# Side-chain replacements in a minibinder for a VapC toxin

The target was a bacterial VapC family toxin from a type II toxin-antitoxin system.

Target sequence: MRYLLDTCVISEFTKPQPSPTVIQWLAAQDEFNLTLCTPTIYELKRGIERLEAGKRKTFLQLWLENNVIERFEQRLYNIDADVALCWGEMQSKLERVGKPMPVLGSLIAATAIFHDLTLVTRNIKDFEISGVKLFNPWDIYPPYGGLTYGG

Starting binder sequence: PPKYERLAPNDPEAFQILYHTDEAEELAVFFEDNTEYWVVRYQGQVYAIAIETDPETGEQRIFVYRRVN

The two are predicted to dock like this:
């Protein structure tokens, strides 16, 4: 199963104590099944650029621009023509029922729908109307049987 | 002597340390093989942060090393 990580999954690690279930879920995944899209890169870049000048900002700029971009290269989806067509169809349908999504979230959802990805997010309710497959690692019952591995 | 393990470039633990650099206790700064290392303690764990330059392209990457002993 392949996943598109919403920005909130990455931002969870700005907390001094990130959610244990998010940590455990990420650690259990095959990295090549995890993907990002360019709207998430936009959100991360904007957040970093708002920081005060200094060592922290420099470190995070290098991390995003070099480490993340290079590591996800083939697993980083653009908003290309195919995704844009999917996006237009999806948002038009939602507009007809009076429930259009905000632009950025709708782009993320359309990316996941077009590429048949499960969107990993805490914000399940924001995406339900789009019909995208959803998974919330904050509210999972551990499918791994907890931490009891018998000898 | 201290041993360090390099975290994967996109490791969430590495991102966490970089994000919280200002809250970490700086223990040392040293130079080795043309690379500057910032050694910090965060929540009881010791890390080294380094900006490494590709000698062919000049491109910089940031790495976080976790102390394992």
């Amino acid at each position: 199963m392949r996943y598109l990580l919403d920005t909130c999954v990455i931002s969870e690690f700005t907390k001094p104590q990130p959610s244990p279930t998010v940590i455990q879920w990420l650690a259990a995944q095959d990295e090549f099944n995890l993907t990002l899209c360019t709207p998430t890169i936009y959100e991360l870049k904007r957040g970093i650029e708002r920081l005060e000048a200094g060592k922290r900002k420099t470190f995070l700029q290098l991390w995003l621009e070099n480490n993340v971009i290079e590591r996800f290269e083939q697993r980083l989806y653009n908003i290309d023509a195919d995704v844009a067509l999917c996006w237009g169809e999806m948002q038009s349908k939602l507009e007809r029922v009076g429930k259009p999504m905000p632009v950025l979230g709708s782009l993320i959802a359309a990316t996941a729908i077009f590429h048949d990805l499960t969107l990993v997010t805490r914000n399940i309710k924001d995406f339900e109307i789009s019909g995208v497959k959803l998974f919330n690692p904050w509210d999972i019952y551990p499918p791994y049987g907890g931490l009891t591995y018998g000898g | 002597p201290p041993k360090y393990e390099r975290l994967a470039p996109n490791d969430p633990e590495a991102f966490q340390i970089l994000y919280h650099t200002d809250e970490a206790e700086e223990l040392a700064v040293f130079f080795e093989d043309n690379t500057e290392y910032w050694v910090v303690r965060y929540q009881g764990q010791v890390y080294a942060i380094a900006i490494e330059t590709d000698p062919e392209t000049g491109e910089q990457r940031i790495f976080v090393y976790r102390r394992v002993n």

Every structure here was computed, and every verdict on binding came from a prediction about the interface, with nothing measured.

## Asn10 to Asp, Trp38 to Phe

We begin with two binder residues. Asn10, in a loop, hydrogen-bonded to the target's Glu31 and lay against its Arg71 and Phe72, while Trp38, on strand 3, rested on its Lys55 and Phe59.

Predicted affinity was higher, and this mutant became the parent sequence. Asp10 formed salt bridges with target Arg71 and Arg75, and Phe38 kept the tryptophan's partners. Since the replacements came together, neither could take the credit.

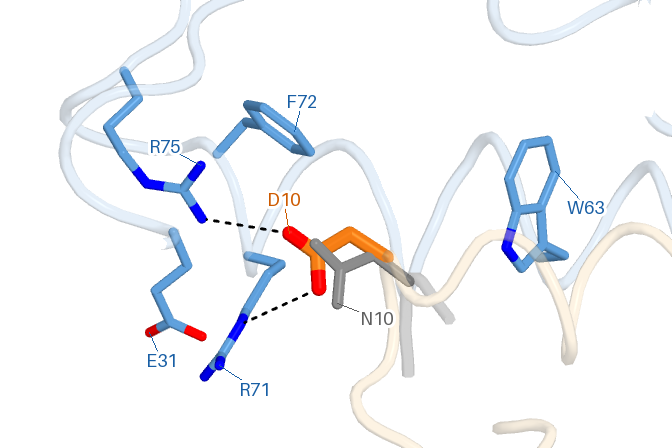
Asn10 to Asp near target Glu31, Arg71 and Arg75, with the old side chain gray, the new one orange and target residues blue. These views use one predicted model apiece and draw its polar contacts as dashes; some don't hold up in repeat predictions, and the text doesn't count them.

## Gln16 to His

In the new parent, Gln16 on the binder's helix 1 touched only the target's Pro18.

Histidine was predicted to be helpful and was carried forward. It added contacts with target Phe13 and Tyr149 and hydrogen-bonded to the backbone of target Lys15 and Pro16. A flat ring with polar nitrogens probably suited a site offering both greasy surfaces and exposed backbone.

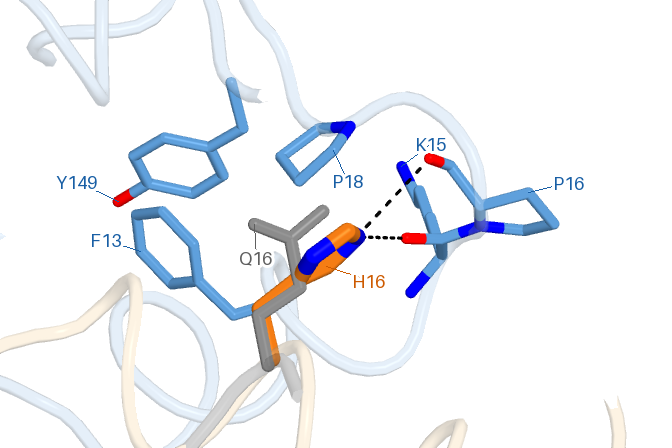
Gln16 to His among target Phe13, Lys15, Pro16, Pro18 and Tyr149.

## Pro2 to Ala, Ala14 to Ile, Thr21 to Ile, Asp22 to Asn

The binder's Pro2, in a loop, and Ala14, on helix 1, had no lasting contacts. Further along that helix, Thr21 met target Arg56 and Phe59, and Asp22 formed a salt bridge with Arg56.

This set raised predicted affinity, and all four replacements entered the parent sequence. Ile21 additionally reached target Lys55, Ile14 grazed target Trp63 and Asn67, and Ala2 stayed clear. Asn22 gave up its salt bridge, and Asp10 lost the one to target Arg71. Extra nonpolar packing may have outweighed those losses.

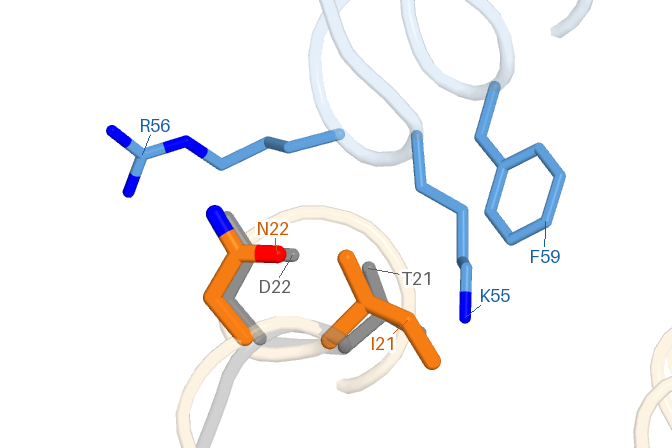
Thr21 to Ile and Asp22 to Asn beside target Lys55, Arg56 and Phe59.

## Phe38 to Met, Tyr42 to Leu, Gln43 to Asp, Arg61 to Lys

On the binder's strand 3, Phe38 covered target Lys55 and Phe59, and Tyr42 brushed target Pro16. Loop residue Gln43 hydrogen-bonded to that proline's backbone, and Arg61, on strand 5, paired with target Glu70.

Predicted affinity was lower, so the parent stayed. Met38 and Lys61 preserved their contacts, but Leu42 drew away and Asp43 lost the hydrogen bond. Aspartate cannot donate to a backbone carbonyl, which may explain some of the cost.

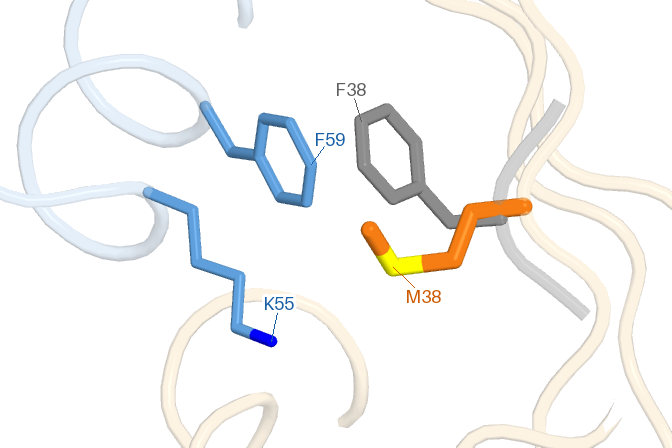
Phe38 to Met against target Lys55 and Phe59.

## Pro9 to Ala, His16 to Arg, His20 to Asp, Phe38 to Tyr

The binder's loop residue Pro9 met target Asn67 and Arg71. His16 and His20, on helix 1, hydrogen-bonded along the target backbone from Thr14 to Pro16, and Phe38 lay on target Lys55 and Phe59.

The combination was predicted to be very harmful and was discarded. Asp20 made no lasting contact, Ala9 only skimmed Arg71, and Arg16 kept its hydrogen bonds but lost target Phe13. Tyr38 packed as before. Losing His20's backbone bonds was a plausible cause.

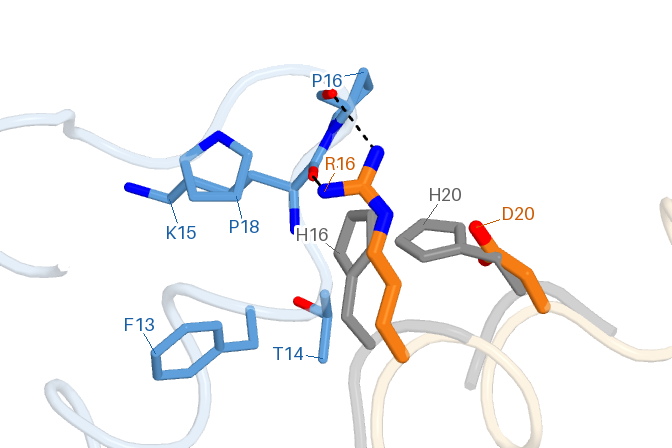
His16 to Arg and His20 to Asp along target Phe13, Thr14, Lys15 and Pro16.

## Phe15 to Ile, His16 to Met, Glu26 to Trp, Phe38 to Leu

Phe15, on the binder's helix 1, nestled among target Ile10, Phe13, Thr14, Leu60 and Trp63, with His16 alongside on target Phe13 and Pro18. Glu26, on strand 2, formed a salt bridge with target Lys55, which Phe38 also touched.

Predicted affinity fell steeply, and the mutant was dropped. The binder sat in a different pose, with Met16 now at target Phe59 and Asn67, Trp26 at target Ala27, and Leu38 out of contact. Removing several anchors together probably let it shift.

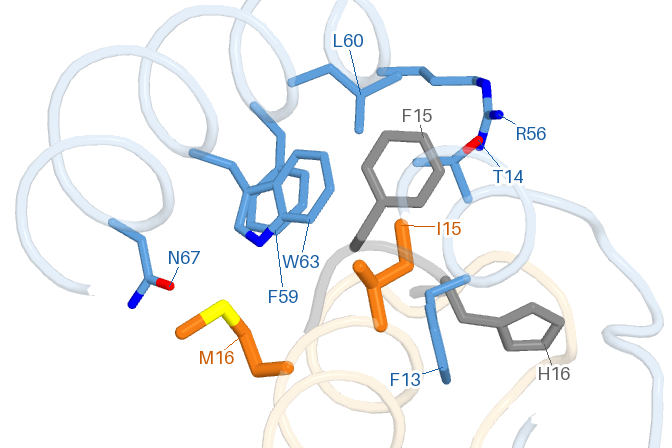
Phe15 to Ile and His16 to Met near target Phe13, Phe59 and Trp63.

## Leu18 to Trp, Asn22 to Gln

Both positions lay on the binder's helix 1, where Leu18 pressed against target Phe59 and Trp63 and Asn22 just reached target Arg56.

Here predicted affinity was far lower, and the parent was kept. No reliable pose emerged. Tryptophan may have been too bulky beside those two target rings.

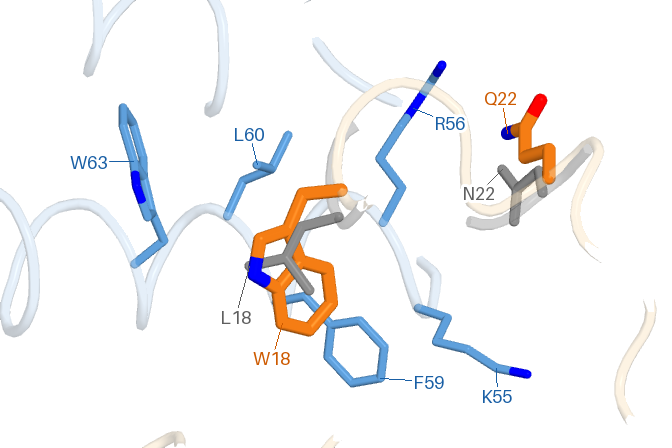
Leu18 to Trp and Asn22 to Gln, overlaid on the parent's pose near target Arg56, Phe59 and Trp63.

## Ile21 to Val

The binder's Ile21, on helix 1, lay across target Lys55, Arg56 and Phe59.

Trimming it was predicted to be harmless, though with no gain the parent stood. Valine reached the same residues, suggesting that a smaller branched hydrocarbon was enough.

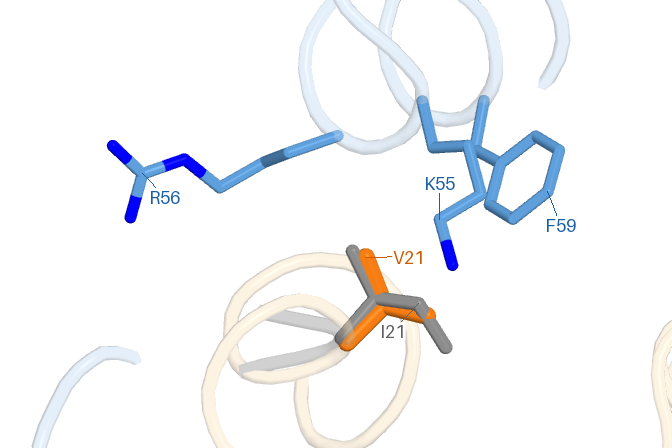
Ile21 to Val beside target Lys55, Arg56 and Phe59.

## Asp10 to Glu, Leu18 to Lys, Ile21 to Thr, Glu26 to Arg

The binder's Asp10 sat near target Glu31, Arg71 and Phe72. Leu18 and Ile21 shared target Phe59, and Glu26 paired with target Lys55.

These replacements were predicted to be severely harmful and were not kept. The model could not place the binder confidently. Lys18 would put a charge against aromatic rings, and Arg26 would face another positive side chain, so either might have contributed.

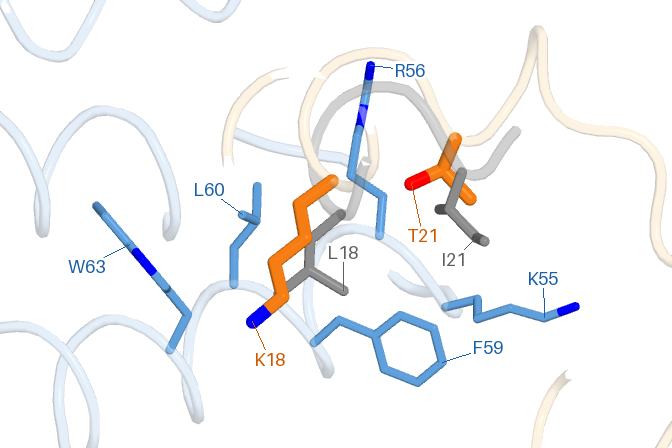
Leu18 to Lys and Ile21 to Thr, overlaid on the parent's pose near target Lys55, Phe59 and Trp63.

## Asp10 to Asn, Gln60 to Glu

The binder's Asp10 touched target Arg71 and Phe72 but lay close to the like-charged Glu31. Gln60, on strand 5, leaned on target Leu62.

Predicted affinity hardly moved, leaving the parent in place. Asn10 turned to Glu31, and Glu60 stayed on Leu62. Restoring asparagine thus cast doubt on how much the aspartate had been contributing.

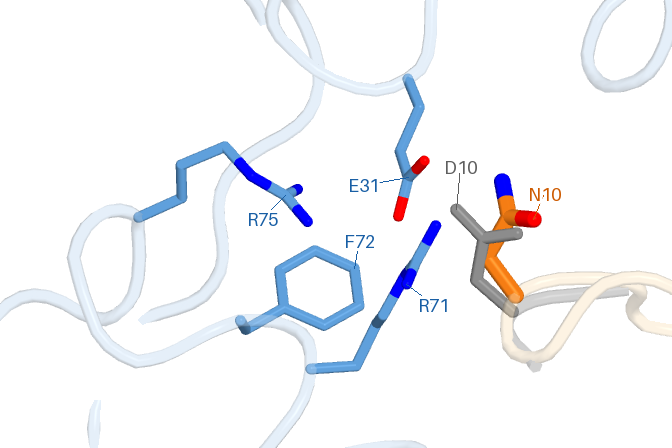
Asp10 to Asn among target Glu31, Arg71, Phe72 and Arg75.

## Asp10 to Gln, Glu26 to Gln

This mutant neutralized two binder acids, Asp10 near target Glu31 and Arg71, and Glu26 opposite target Lys55.

The pair was predicted to be harmless but was not adopted. Gln10 rested on Glu31, and Gln26 hydrogen-bonded to Lys55, apparently an adequate substitute for the salt bridge.

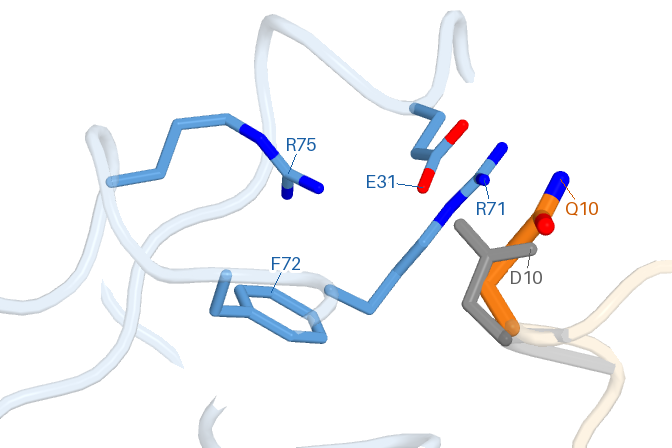
Asp10 to Gln near target Glu31, Arg71 and Phe72.

## Asp10 to Gln

Now the same loop replacement came alone, at the binder's contact with target Arg71 and Phe72.

Predicted affinity was essentially unchanged, and Asp10 remained. Glutamine again settled on target Glu31. Relief from charge repulsion may have balanced the lost packing.

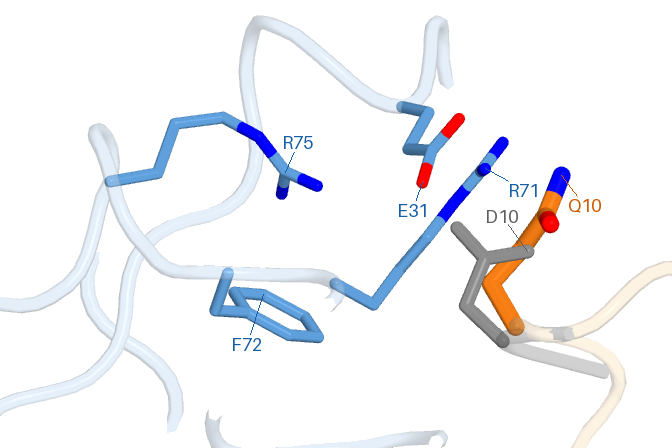
Asp10 to Gln with target Glu31, Arg71, Phe72 and Arg75.

## Phe15 to Tyr, Leu18 to Asn, Ile21 to Ala, Arg61 to Phe

The binder's Phe15, Leu18 and Ile21 formed a nonpolar stripe along helix 1, covering target Phe13, Trp63 and Phe59. Arg61 paired with target Glu70.

Much lower predicted affinity ruled this mutant out, and it had no dependable pose. The stripe had become more polar and partly smaller, a likely poor match for aromatic partners, and Phe61 could not form a salt bridge.

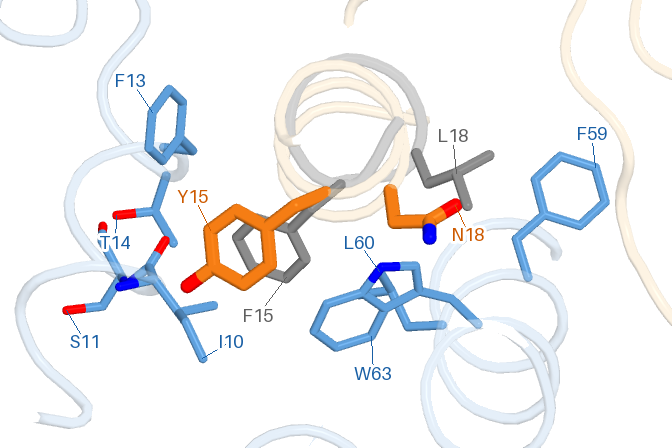
Phe15 to Tyr and Leu18 to Asn, overlaid on the parent's pose near target Phe13, Phe59 and Trp63.

## Asp10 to Phe, His16 to Glu, Leu18 to Phe, Asn22 to Lys

In the parent, Asp10 touched target Arg71 and Phe72, and His16 bonded to the backbone of target Lys15 and Pro16. Leu18 met target Phe59 and Trp63, while Asn22 grazed target Arg56.

The set was predicted to be strongly harmful and was rejected. Phe10 found a nonpolar patch including target Leu5, Ile10 and Leu26, Phe18 added target Leu60, and Lys22 brushed target Glu52. However, Glu16 lost its backbone bonds, and the binder's Pro9, His20 and Gln43 lost hydrogen bonds too. The added packing apparently could not compensate.

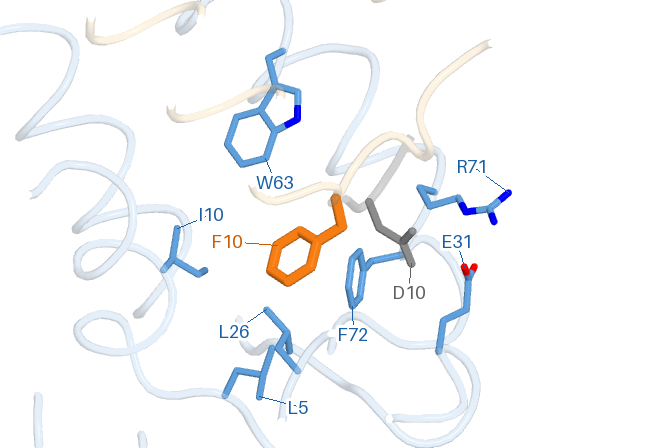
Asp10 to Phe among target Leu5, Ile10, Leu26, Trp63 and Phe72.

## Asn22 to Asp, Tyr42 to Leu, Gln43 to Met, Ile62 to Met

The binder's Asn22 and Tyr42 lightly touched target Arg56 and Pro16, respectively, and Gln43 bonded to Pro16's backbone. Ile62, on strand 5, packed against target Phe59 and Leu62 and made a backbone hydrogen bond to target Asn66.

Predicted affinity declined, so the parent held. Met43 touched Pro16 without bonding, Met62 traded its partners for target Trp63, Asp22 remained marginal, and Leu42 lost contact. The changes at 43 and 62 seemed the likeliest costs.

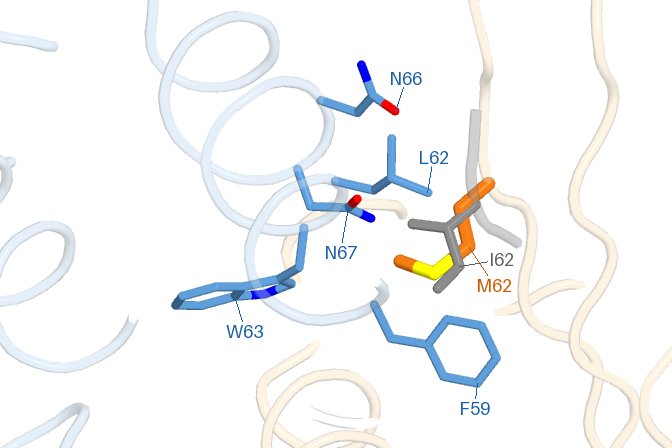
Ile62 to Met near target Phe59, Leu62, Trp63 and Asn66.

## Phe15 to Leu, His16 to Trp

Back on helix 1, the binder's Phe15 filled the hollow between target Ile10, Phe13, Leu60 and Trp63, and His16 bonded to the backbone of target Lys15 and Pro16.

Together these were predicted to be harmless, without displacing the parent. Leu15 lost only Leu60, while Trp16 kept the backbone bonds and exchanged Phe13 for target Tyr149. Like histidine, tryptophan offered a ring with a hydrogen-bond donor, which probably explained its fit.

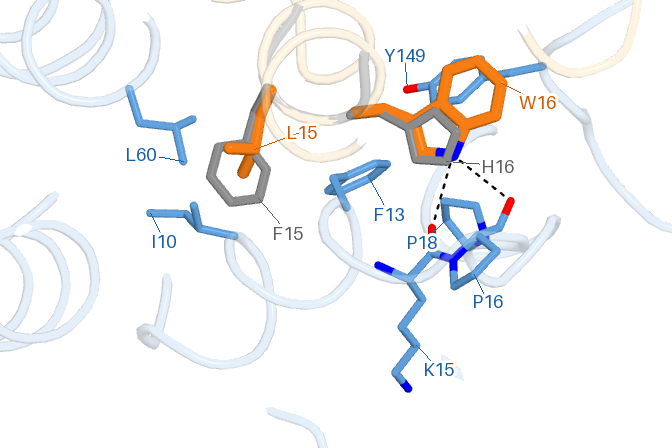
Phe15 to Leu and His16 to Trp near target Ile10, Phe13, Pro16 and Tyr149.

## Tyr19 to Glu, Ile21 to Thr, Phe38 to Met, Gln43 to Ser

Tyr19, on the binder's helix 1, lay on target Thr14 and made a backbone hydrogen bond to target Arg56. Ile21 and Phe38 touched target Lys55 and Phe59, and Gln43 bonded to target Pro16.

A large drop in predicted affinity eliminated this mutant, whose pose was uncertain. Thr21 and Met38 had each appeared in well-placed designs, so suspicion fell more on exchanging Tyr19's ring for a charge, or on shortening Gln43.

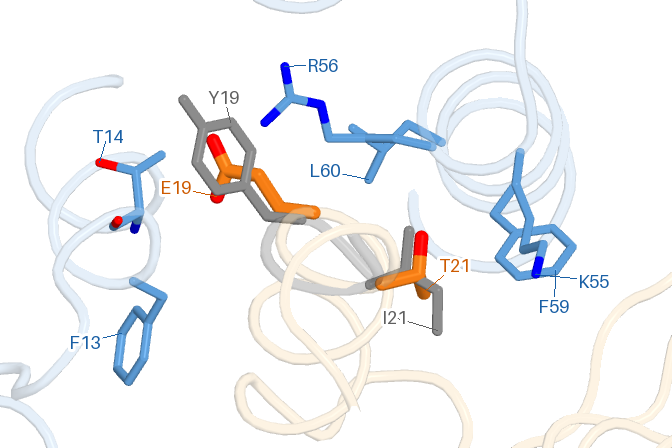
Tyr19 to Glu and Ile21 to Thr, overlaid on the parent's pose near target Thr14, Arg56 and Phe59.

## Leu18 to Arg, Asn22 to Ser

The binder's Leu18 sat against target Phe59 and Trp63, with Asn22 at the fringe near target Arg56.

Predicted affinity was much lower, no trustworthy pose was found, and the parent stayed. Since Asn22 contributed little contact, a charge on the aromatic patch was the more probable cause.

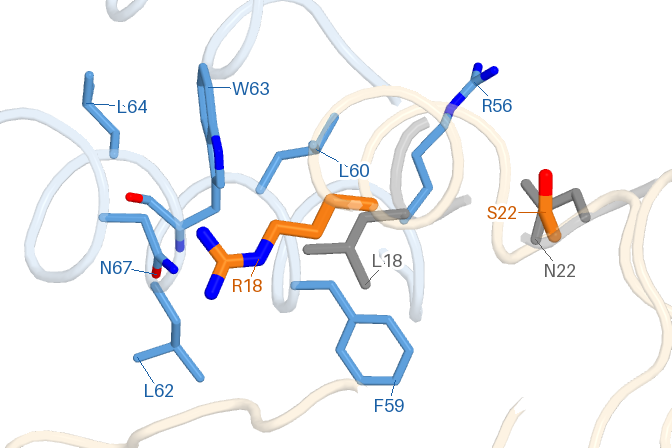
Leu18 to Arg and Asn22 to Ser, overlaid on the parent's pose near target Arg56, Phe59 and Trp63.

## Phe38 to Ala

The binder's Phe38 reached from strand 3 to target Lys55 and Phe59.

Removing the ring was predicted to be harmless, though the parent retained it. Ala38 had no lasting target contact, so this packing appeared dispensable, perhaps because other binder residues already covered Phe59.

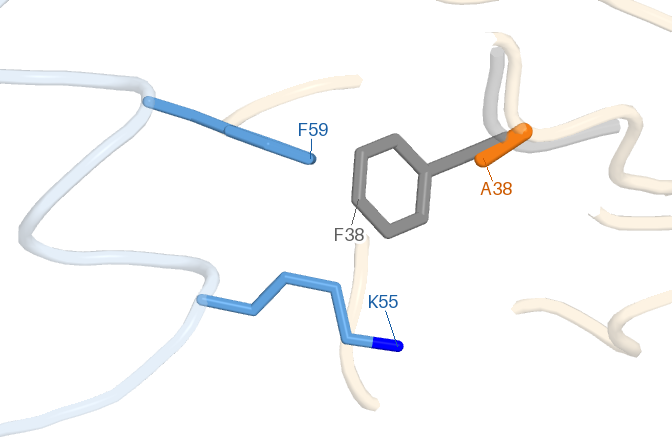
Phe38 to Ala opposite target Lys55 and Phe59.

## What this target wanted

The best design carried Ala2, Asp10, Ile14, His16, Ile21, Asn22 and Phe38. Its interface was modelled with confidence, and its predicted affinity was far higher than the starting binder's.

Final binder sequence: PAKYERLAPDDPEIFHILYHINEAEELAVFFEDNTEYFVVRYQGQVYAIAIETDPETGEQRIFVYRRVN

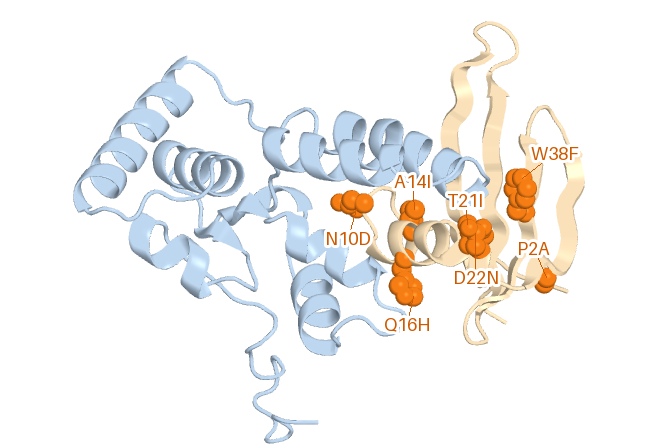
The whole final complex, with the target pale blue, the binder pale orange and side chains that differ from the start as orange spheres.

The predictions favored a nonpolar face on the binder's helix 1 against target Phe13, Phe59 and Trp63: Phe or perhaps Leu at 15, Leu at 18, and Ile or Val at 21, supported by Tyr19 and, from strand 5, Ile62. They also favored hydrogen-bond donors facing the target backbone from Thr14 to Pro16, namely His or perhaps Trp at 16, His at 20 and Gln at 43. Binder position 10 accepted Asp, Asn or Gln, position 26 accepted Glu or Gln, and position 38 needed no ring.

They argued against charged, polar or bulky replacements for the binder's Leu18, and against acids at 16, 19, 20 or 43. Those warnings all came from mutants with several replacements, so blame for any one position remained an inference.